User: How does a nanobody grip a site where greasy side chains lie among polar groups and exposed loop backbone? The target is a C40 family peptidase from the Burkholderia cepacia complex.

Target sequence: MDEQIGDESSLSSESNTPIAVESTLERLRSEALRLIGVHYRYGGTTPQTGFDCSGLVLYVLHHTTTLYVGRTAASMATEGRRVQRAELRVGDLVFFNTRGKVYSHVGIYLGGGQFIHSPSAGGRVRVEDLDDAYWHARYSGARRLIL

Starting nanobody: EVQLVESGGGLVQAGDSLRLSCTASGRTSSIDLTAWFRQAPGKEREFVSVISRIIDSTDYADSVRGRFSISADSAKNTVYLQMNSLKPEDTAVYYCAVYTKGGVVQRGAPGAYDHWGQGTQVTVSS

Model: It has to cover nonpolar surface while giving partners to the polar groups it takes away from water. The structures and outcomes here are all computed, with no experiment behind them. Numbering is sequential along each chain, without an antibody scheme.

At the start, the binder's CDR2 lies against target T45 and the helix carrying L58 and H62. CDR3 follows the target loop from T65 to G70, and CDR1 meets that loop's Y68. Each mutant is built on the running best and compared with it.

User: What is the predicted effect of I54L+V104L+Q106D on binding?

Model: Positive, so this becomes the running best. In CDR3, L104 keeps valine's contacts with target L67, V69, E79 and L145 and adds a backbone hydrogen bond to E79. D106 still hydrogen-bonds to target T66 but leaves L67. In CDR2, L54 only grazes the target, and binder G103 loses its backbone bond to target G70. Leucine may fill the pocket at 104 better, though the three substitutions share the credit.

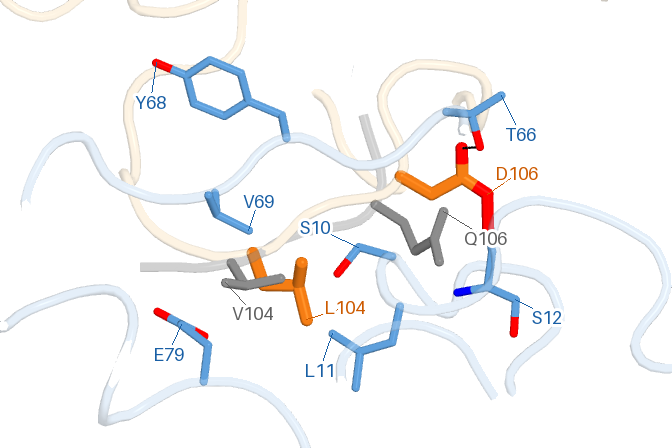
V104L and Q106D near target T66, V69 and E79, with old side chains gray, new ones orange and target residues blue. These views use one predicted model apiece and draw its polar contacts as dashes; the text goes by what most predictions agree on, which may be fewer bonds.

User: Is L33I+G111Y tolerated without loss of predicted affinity?

Model: No, much is lost. CDR1's I33 touches target Y68 as leucine did, and CDR3 position 111 has no lasting contact either way. Binder Y99 slips off Y68, but the contacts hardly explain so large a drop.

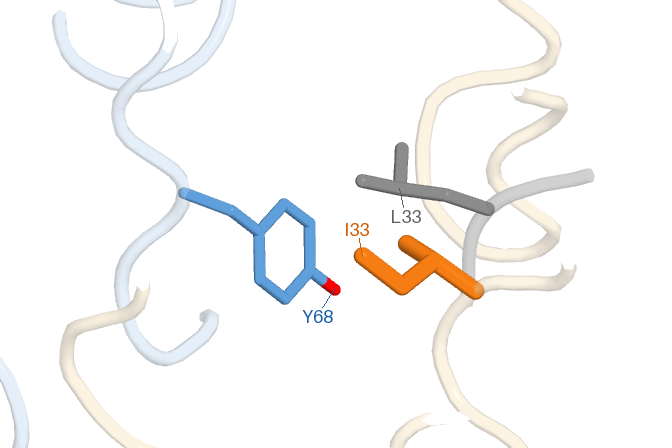
L33I beside target Y68.

User: Choose one label for L104F in the model: beneficial, detrimental or neutral.

Model: Detrimental, severely so, with no reliable binding mode predicted. Leucine fits among target L67, V69, E79 and L145. Phenylalanine is also hydrophobic, so its larger, rigid ring is the likely problem.

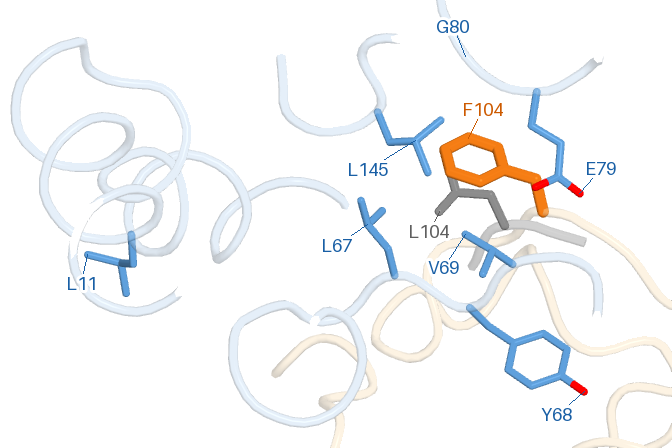
L104F with target L67, V69, E79 and L145.

User: In the model, does V105M+D106K+R107S tighten or loosen the complex?

Model: It loosens it. In CDR3, M105 preserves the backbone pairing and packing with target Y68, while K106 trades the hydrogen bond to target T66 for contact with L67. Binder R107 reaches the backbone of target H62, T65, T66 and L67, but serine bonds only to T66. Losing that reach is a plausible cause, though it is not isolated.

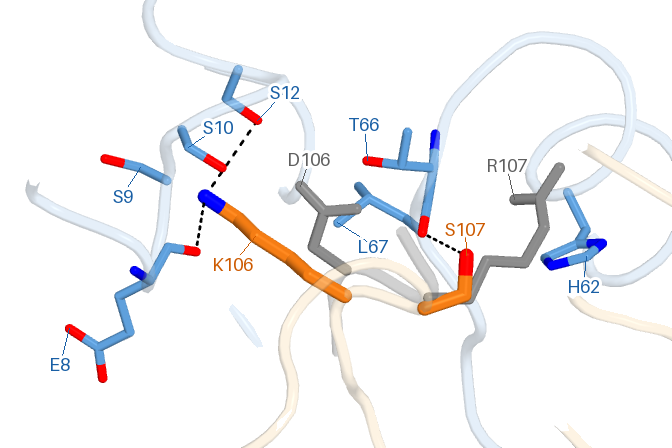
R107S and D106K near target H62, T66 and L67.

User: What effect is expected from L104N+V105M+D106K?

Model: Strongly negative, and the model cannot place the binder with confidence. M105 and K106 also appear in the previous mutant, which still docks, so suspicion falls on N104. Its polar amide is probably a poor substitute for leucine against target L67, V69 and L145.

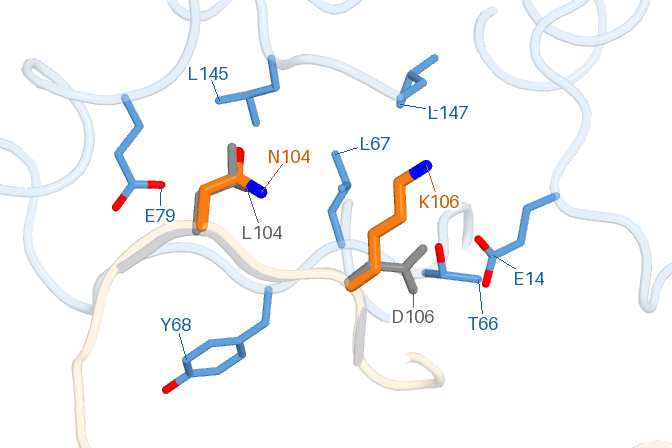
L104N and D106K near target T66, L67, E79 and L145.

User: Does predicted affinity survive S57H?

Model: Yes, about unchanged, and the running best keeps serine. That CDR2 serine touches and hydrogen-bonds to target H62, whereas histidine rests against neighboring H63. Either the new contact compensates or the old bond contributes little.

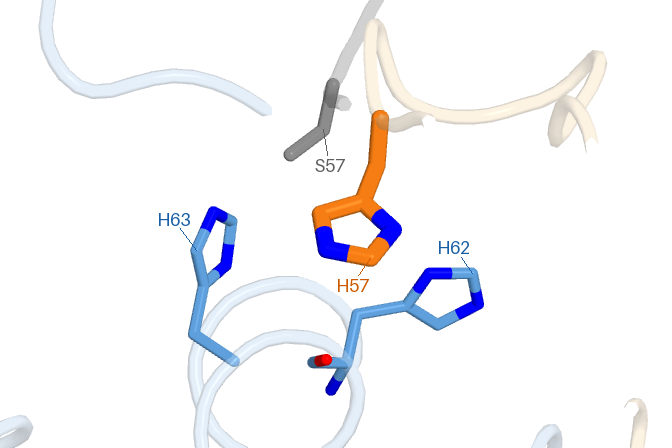
S57H beside target H62 and H63.

User: Is I55P+Y99K+L104F predicted to be beneficial, detrimental or neutral?

Model: Highly detrimental. CDR2's P55 retains isoleucine's contacts with target T45, L58 and H62, but CDR3's K99 gives up tyrosine's packing on target Y68. F104 does reach the pocket here, although binder R107 loses its bond to the target L67 backbone. L104F is very costly alone, so the other substitutions are hard to judge.

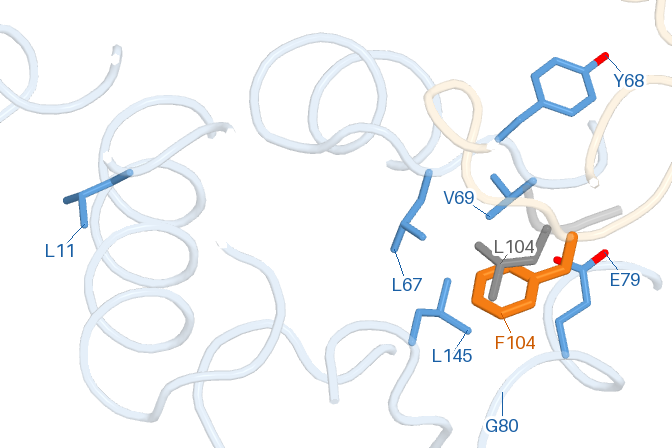
L104F among target L67, V69, E79 and L145.

User: Does S52V+A109R make the modelled complex tighter or looser?

Model: Tighter, and both substitutions are carried forward. In CDR2, S52 only brushes target H62 and Y68, while valine settles against Y68, a suitable neighbor for a nonpolar side chain. Binder D32 also gains a hydrogen bond to that tyrosine. CDR3's R109 just skims target S12 and S13, where alanine had no steady contact. Better enclosure of Y68 may explain the gain, but neither change is tested alone.

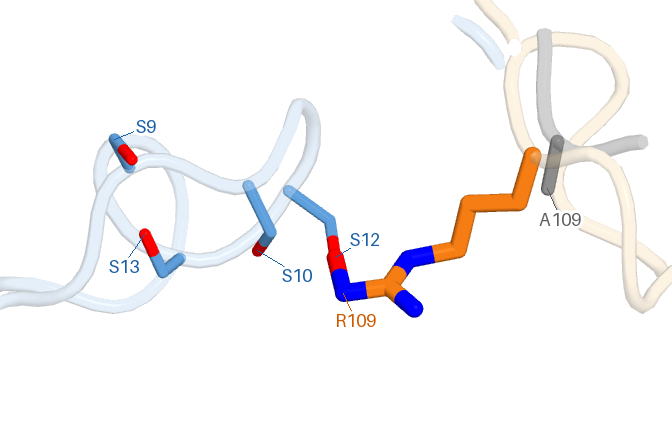
A109R near target S12 and S13.

User: And the predicted effect of L54R+V105Q+R107W?

Model: Very negative, leaving no dependable docked structure. Binder L54 and V105 both lie against target Y68, and both become polar. Tryptophan also cannot reproduce R107's spread of hydrogen bonds to the target backbone. Any of these could be responsible.

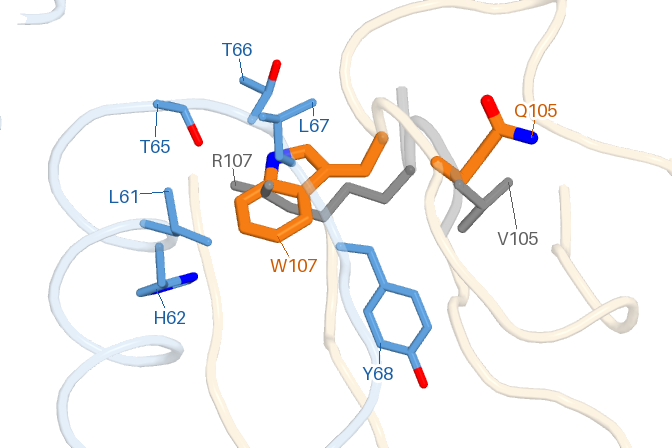
R107W and V105Q near target H62, T66, L67 and Y68.

User: Can the binder take D106G+R107L and keep its predicted affinity?

Model: No, it falls steeply, and the binding position becomes uncertain. Glycine removes the side chain that bonds to target T66 and makes CDR3 more flexible. Leucine offers no side-chain donors to the target backbone that R107 engages. Together they probably leave this stretch poorly anchored.

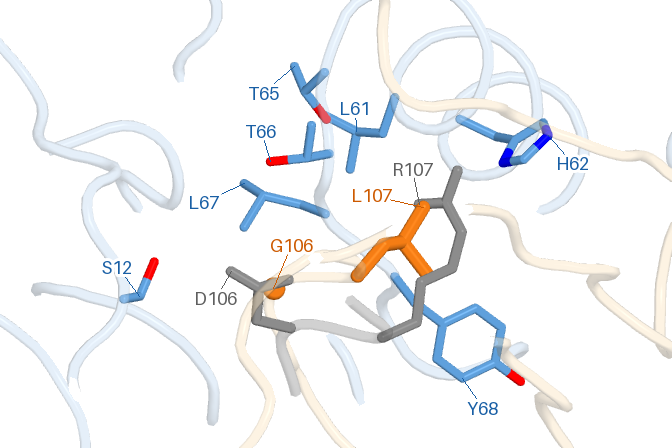
R107L and D106G near target H62, T65, T66 and L67.

User: Which label does the model give G102F?

Model: Neutral, so glycine stays. This CDR3 glycine makes only glancing contact with target Y68 and G70, while phenylalanine packs against G70 and pairs with its backbone. Binder S57 and R107 gain hydrogen bonds to target H62, but binder L54 leaves Y68. There seems to be room for a ring, without net benefit.

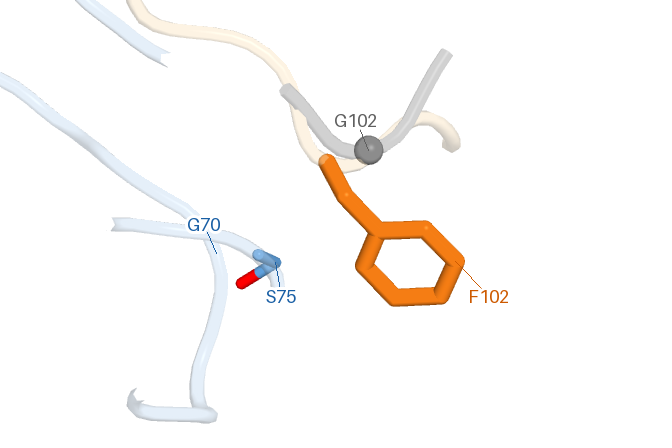
G102F near target G70 and S75.

User: Does D32V+D106L+R107H tighten or loosen the computed complex?

Model: It loosens it greatly, and no credible arrangement emerges. Valine cannot make D32's hydrogen bond to target Y68, nor leucine D106's bond to target T66. Histidine lacks arginine's reach. Several polar anchors go at once, so their separate costs are unknown.

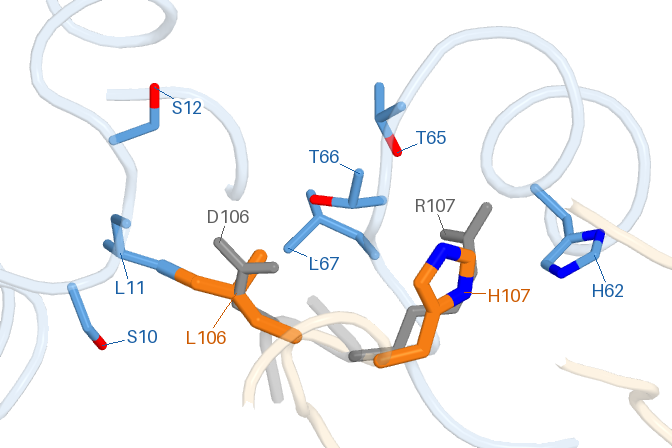
R107H and D106L near target H62, T65, T66 and L67.

User: Is the predicted effect of I55N+G102D+R107Y positive, negative or neutral?

Model: Sharply negative, with the binder's placement unresolved. Asparagine puts an amide where I55 covers target T45, L58 and H62, and aspartate adds charge near target G70. Tyrosine replaces R107's donors with a ring and a hydroxyl. The result fits a need for arginine, without isolating it.

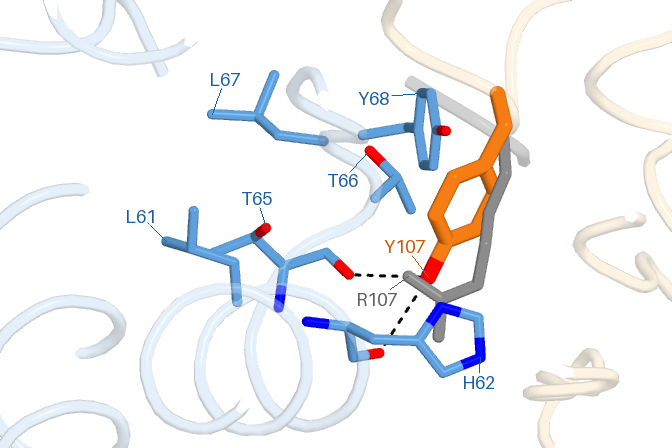
R107Y near target H62, T65, T66 and L67.

User: Is L104W tolerated in the model?

Model: No, predicted affinity drops heavily and no trustworthy complex forms. Tryptophan is bulkier still than phenylalanine, which supports the inference that the pocket lined by target L67, V69, E79 and L145 suits a compact side chain.

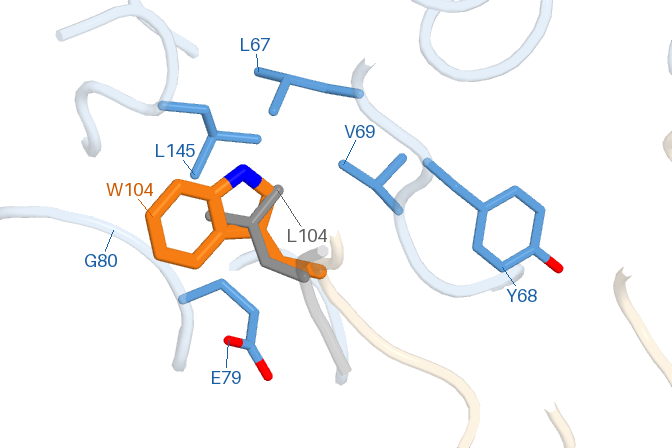
L104W with target L67, V69, E79 and L145.

User: How would you label the prediction for G108R?

Model: Beneficial, and it joins the running best. This CDR3 glycine scarcely reaches target T66, whereas arginine packs against it. With only one substitution, the credit is clear. No new hydrogen bond appears, so the gain may come from added contact surface or a less flexible loop.

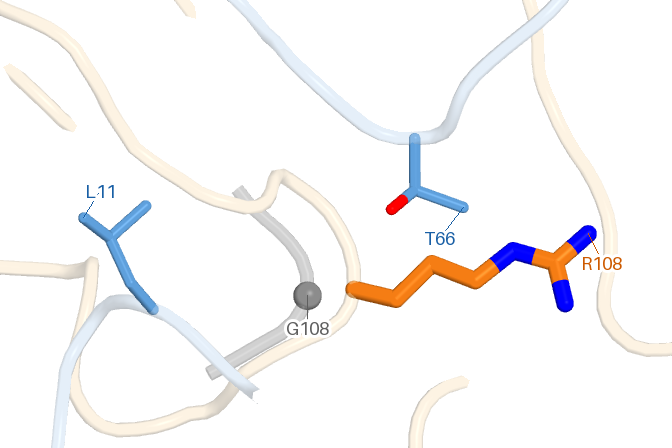
G108R near target T66 and L11.

User: Is the modelled complex tighter or looser with L104K?

Model: Looser. Lysine keeps contact with target V69 and E79, including the backbone bond to E79, but loses L67 and L145. No salt bridge to E79 appears. Its flexible chain seems to be accommodated more easily than a ring, while covering less of the hydrophobic surface than leucine.

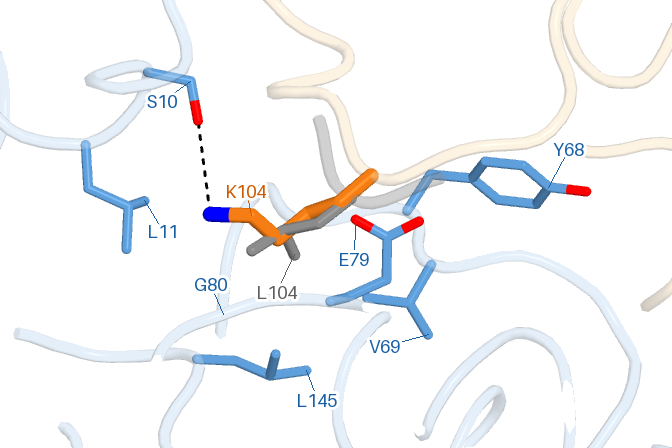
L104K near target V69, E79 and L145.

User: What does I55L+S57A+Y99F do to predicted binding?

Model: The effect is positive, and all three are kept. Binder L55 still covers target T45, L58 and H62, A57 still touches H62, and F99 still meets Y68. Removing two hydroxyls may make these surfaces cheaper to bury, but the unchanged partners don't reveal which substitution helps.

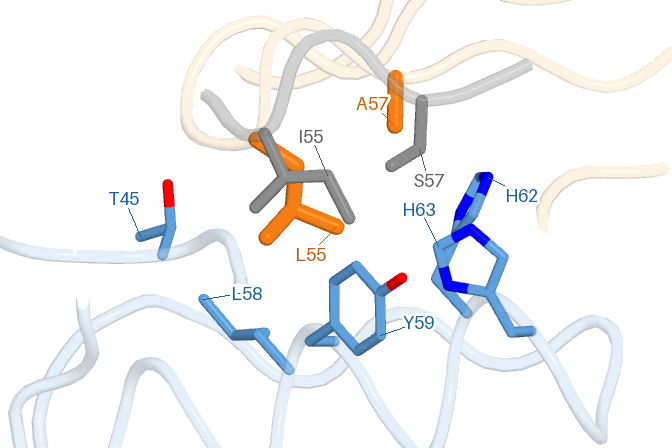
I55L and S57A near target T45, L58 and H62.

User: Is V52I+L55Q+R107K tolerated with predicted affinity intact?

Model: No, affinity is lost, so the running best stands. Binder I52 adds target H62 to its Y68 contact, but Q55 leaves L58 and H62, retaining only T45. Binder L54 loses its backbone bond to T45. K107 bonds to the target backbone at T66 and L67 and touches Y68, but no longer reaches H62 or T65. The losses at 55 and 107 are the likelier causes.

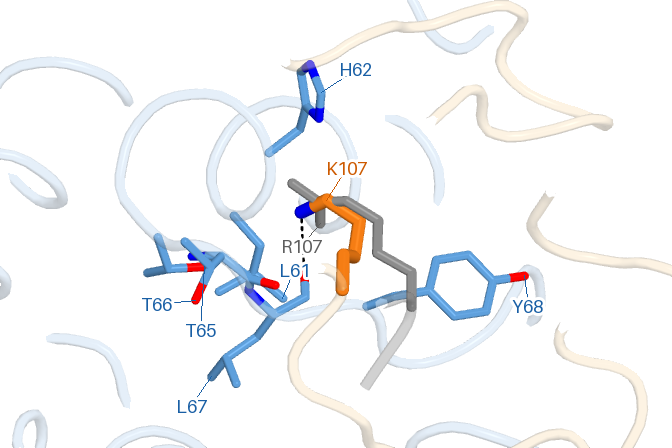
R107K near target H62, T65, T66 and L67.

User: Which design is best overall, and what does this target want?

Model: The best combines S52V+I54L+I55L+S57A+Y99F+V104L+Q106D+G108R+A109R. It is predicted to bind far better than the start, with a confidently modelled interface.

Final nanobody: EVQLVESGGGLVQAGDSLRLSCTASGRTSSIDLTAWFRQAPGKEREFVSVIVRLLDATDYADSVRGRFSISADSAKNTVYLQMNSLKPEDTAVYYCAVFTKGGLVDRRRPGAYDHWGQGTQVTVSS

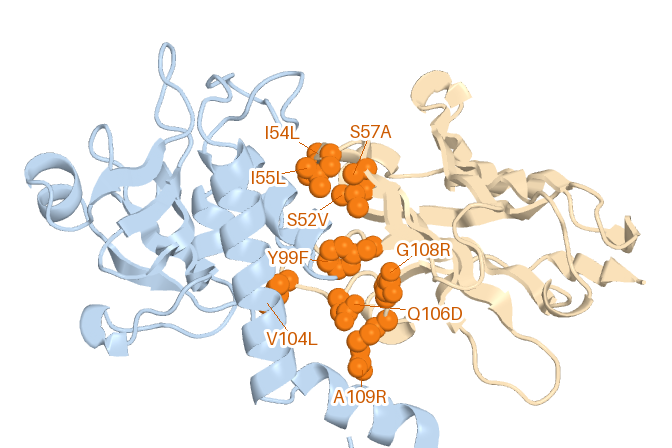
The whole final complex, with the target pale blue, the binder pale orange and side chains that differ from the start as orange spheres.

The predictions favor a CDR3 that follows the target loop. Binder position 104 wants a compact aliphatic side chain, preferably leucine, against target L67, V69, E79 and L145. V105 pairs with the backbone of target Y68, while D106 and R108 engage T66. Arginine is favored at 107, where it bonds to the target backbone at H62, T65 and T66. Every mutant replacing it does worse, though each carries other changes.

They also favor surrounding target Y68 with nonpolar binder residues, L33, V52, F99 and V105, plus a hydrogen bond from D32. Leucine at binder position 55 suits target T45, L58 and H62, while positions 57 and 102 look more forgiving. The changes to avoid, on these predictions, are aromatic or polar side chains at 104, polar ones at 55, and giving up arginine at 107.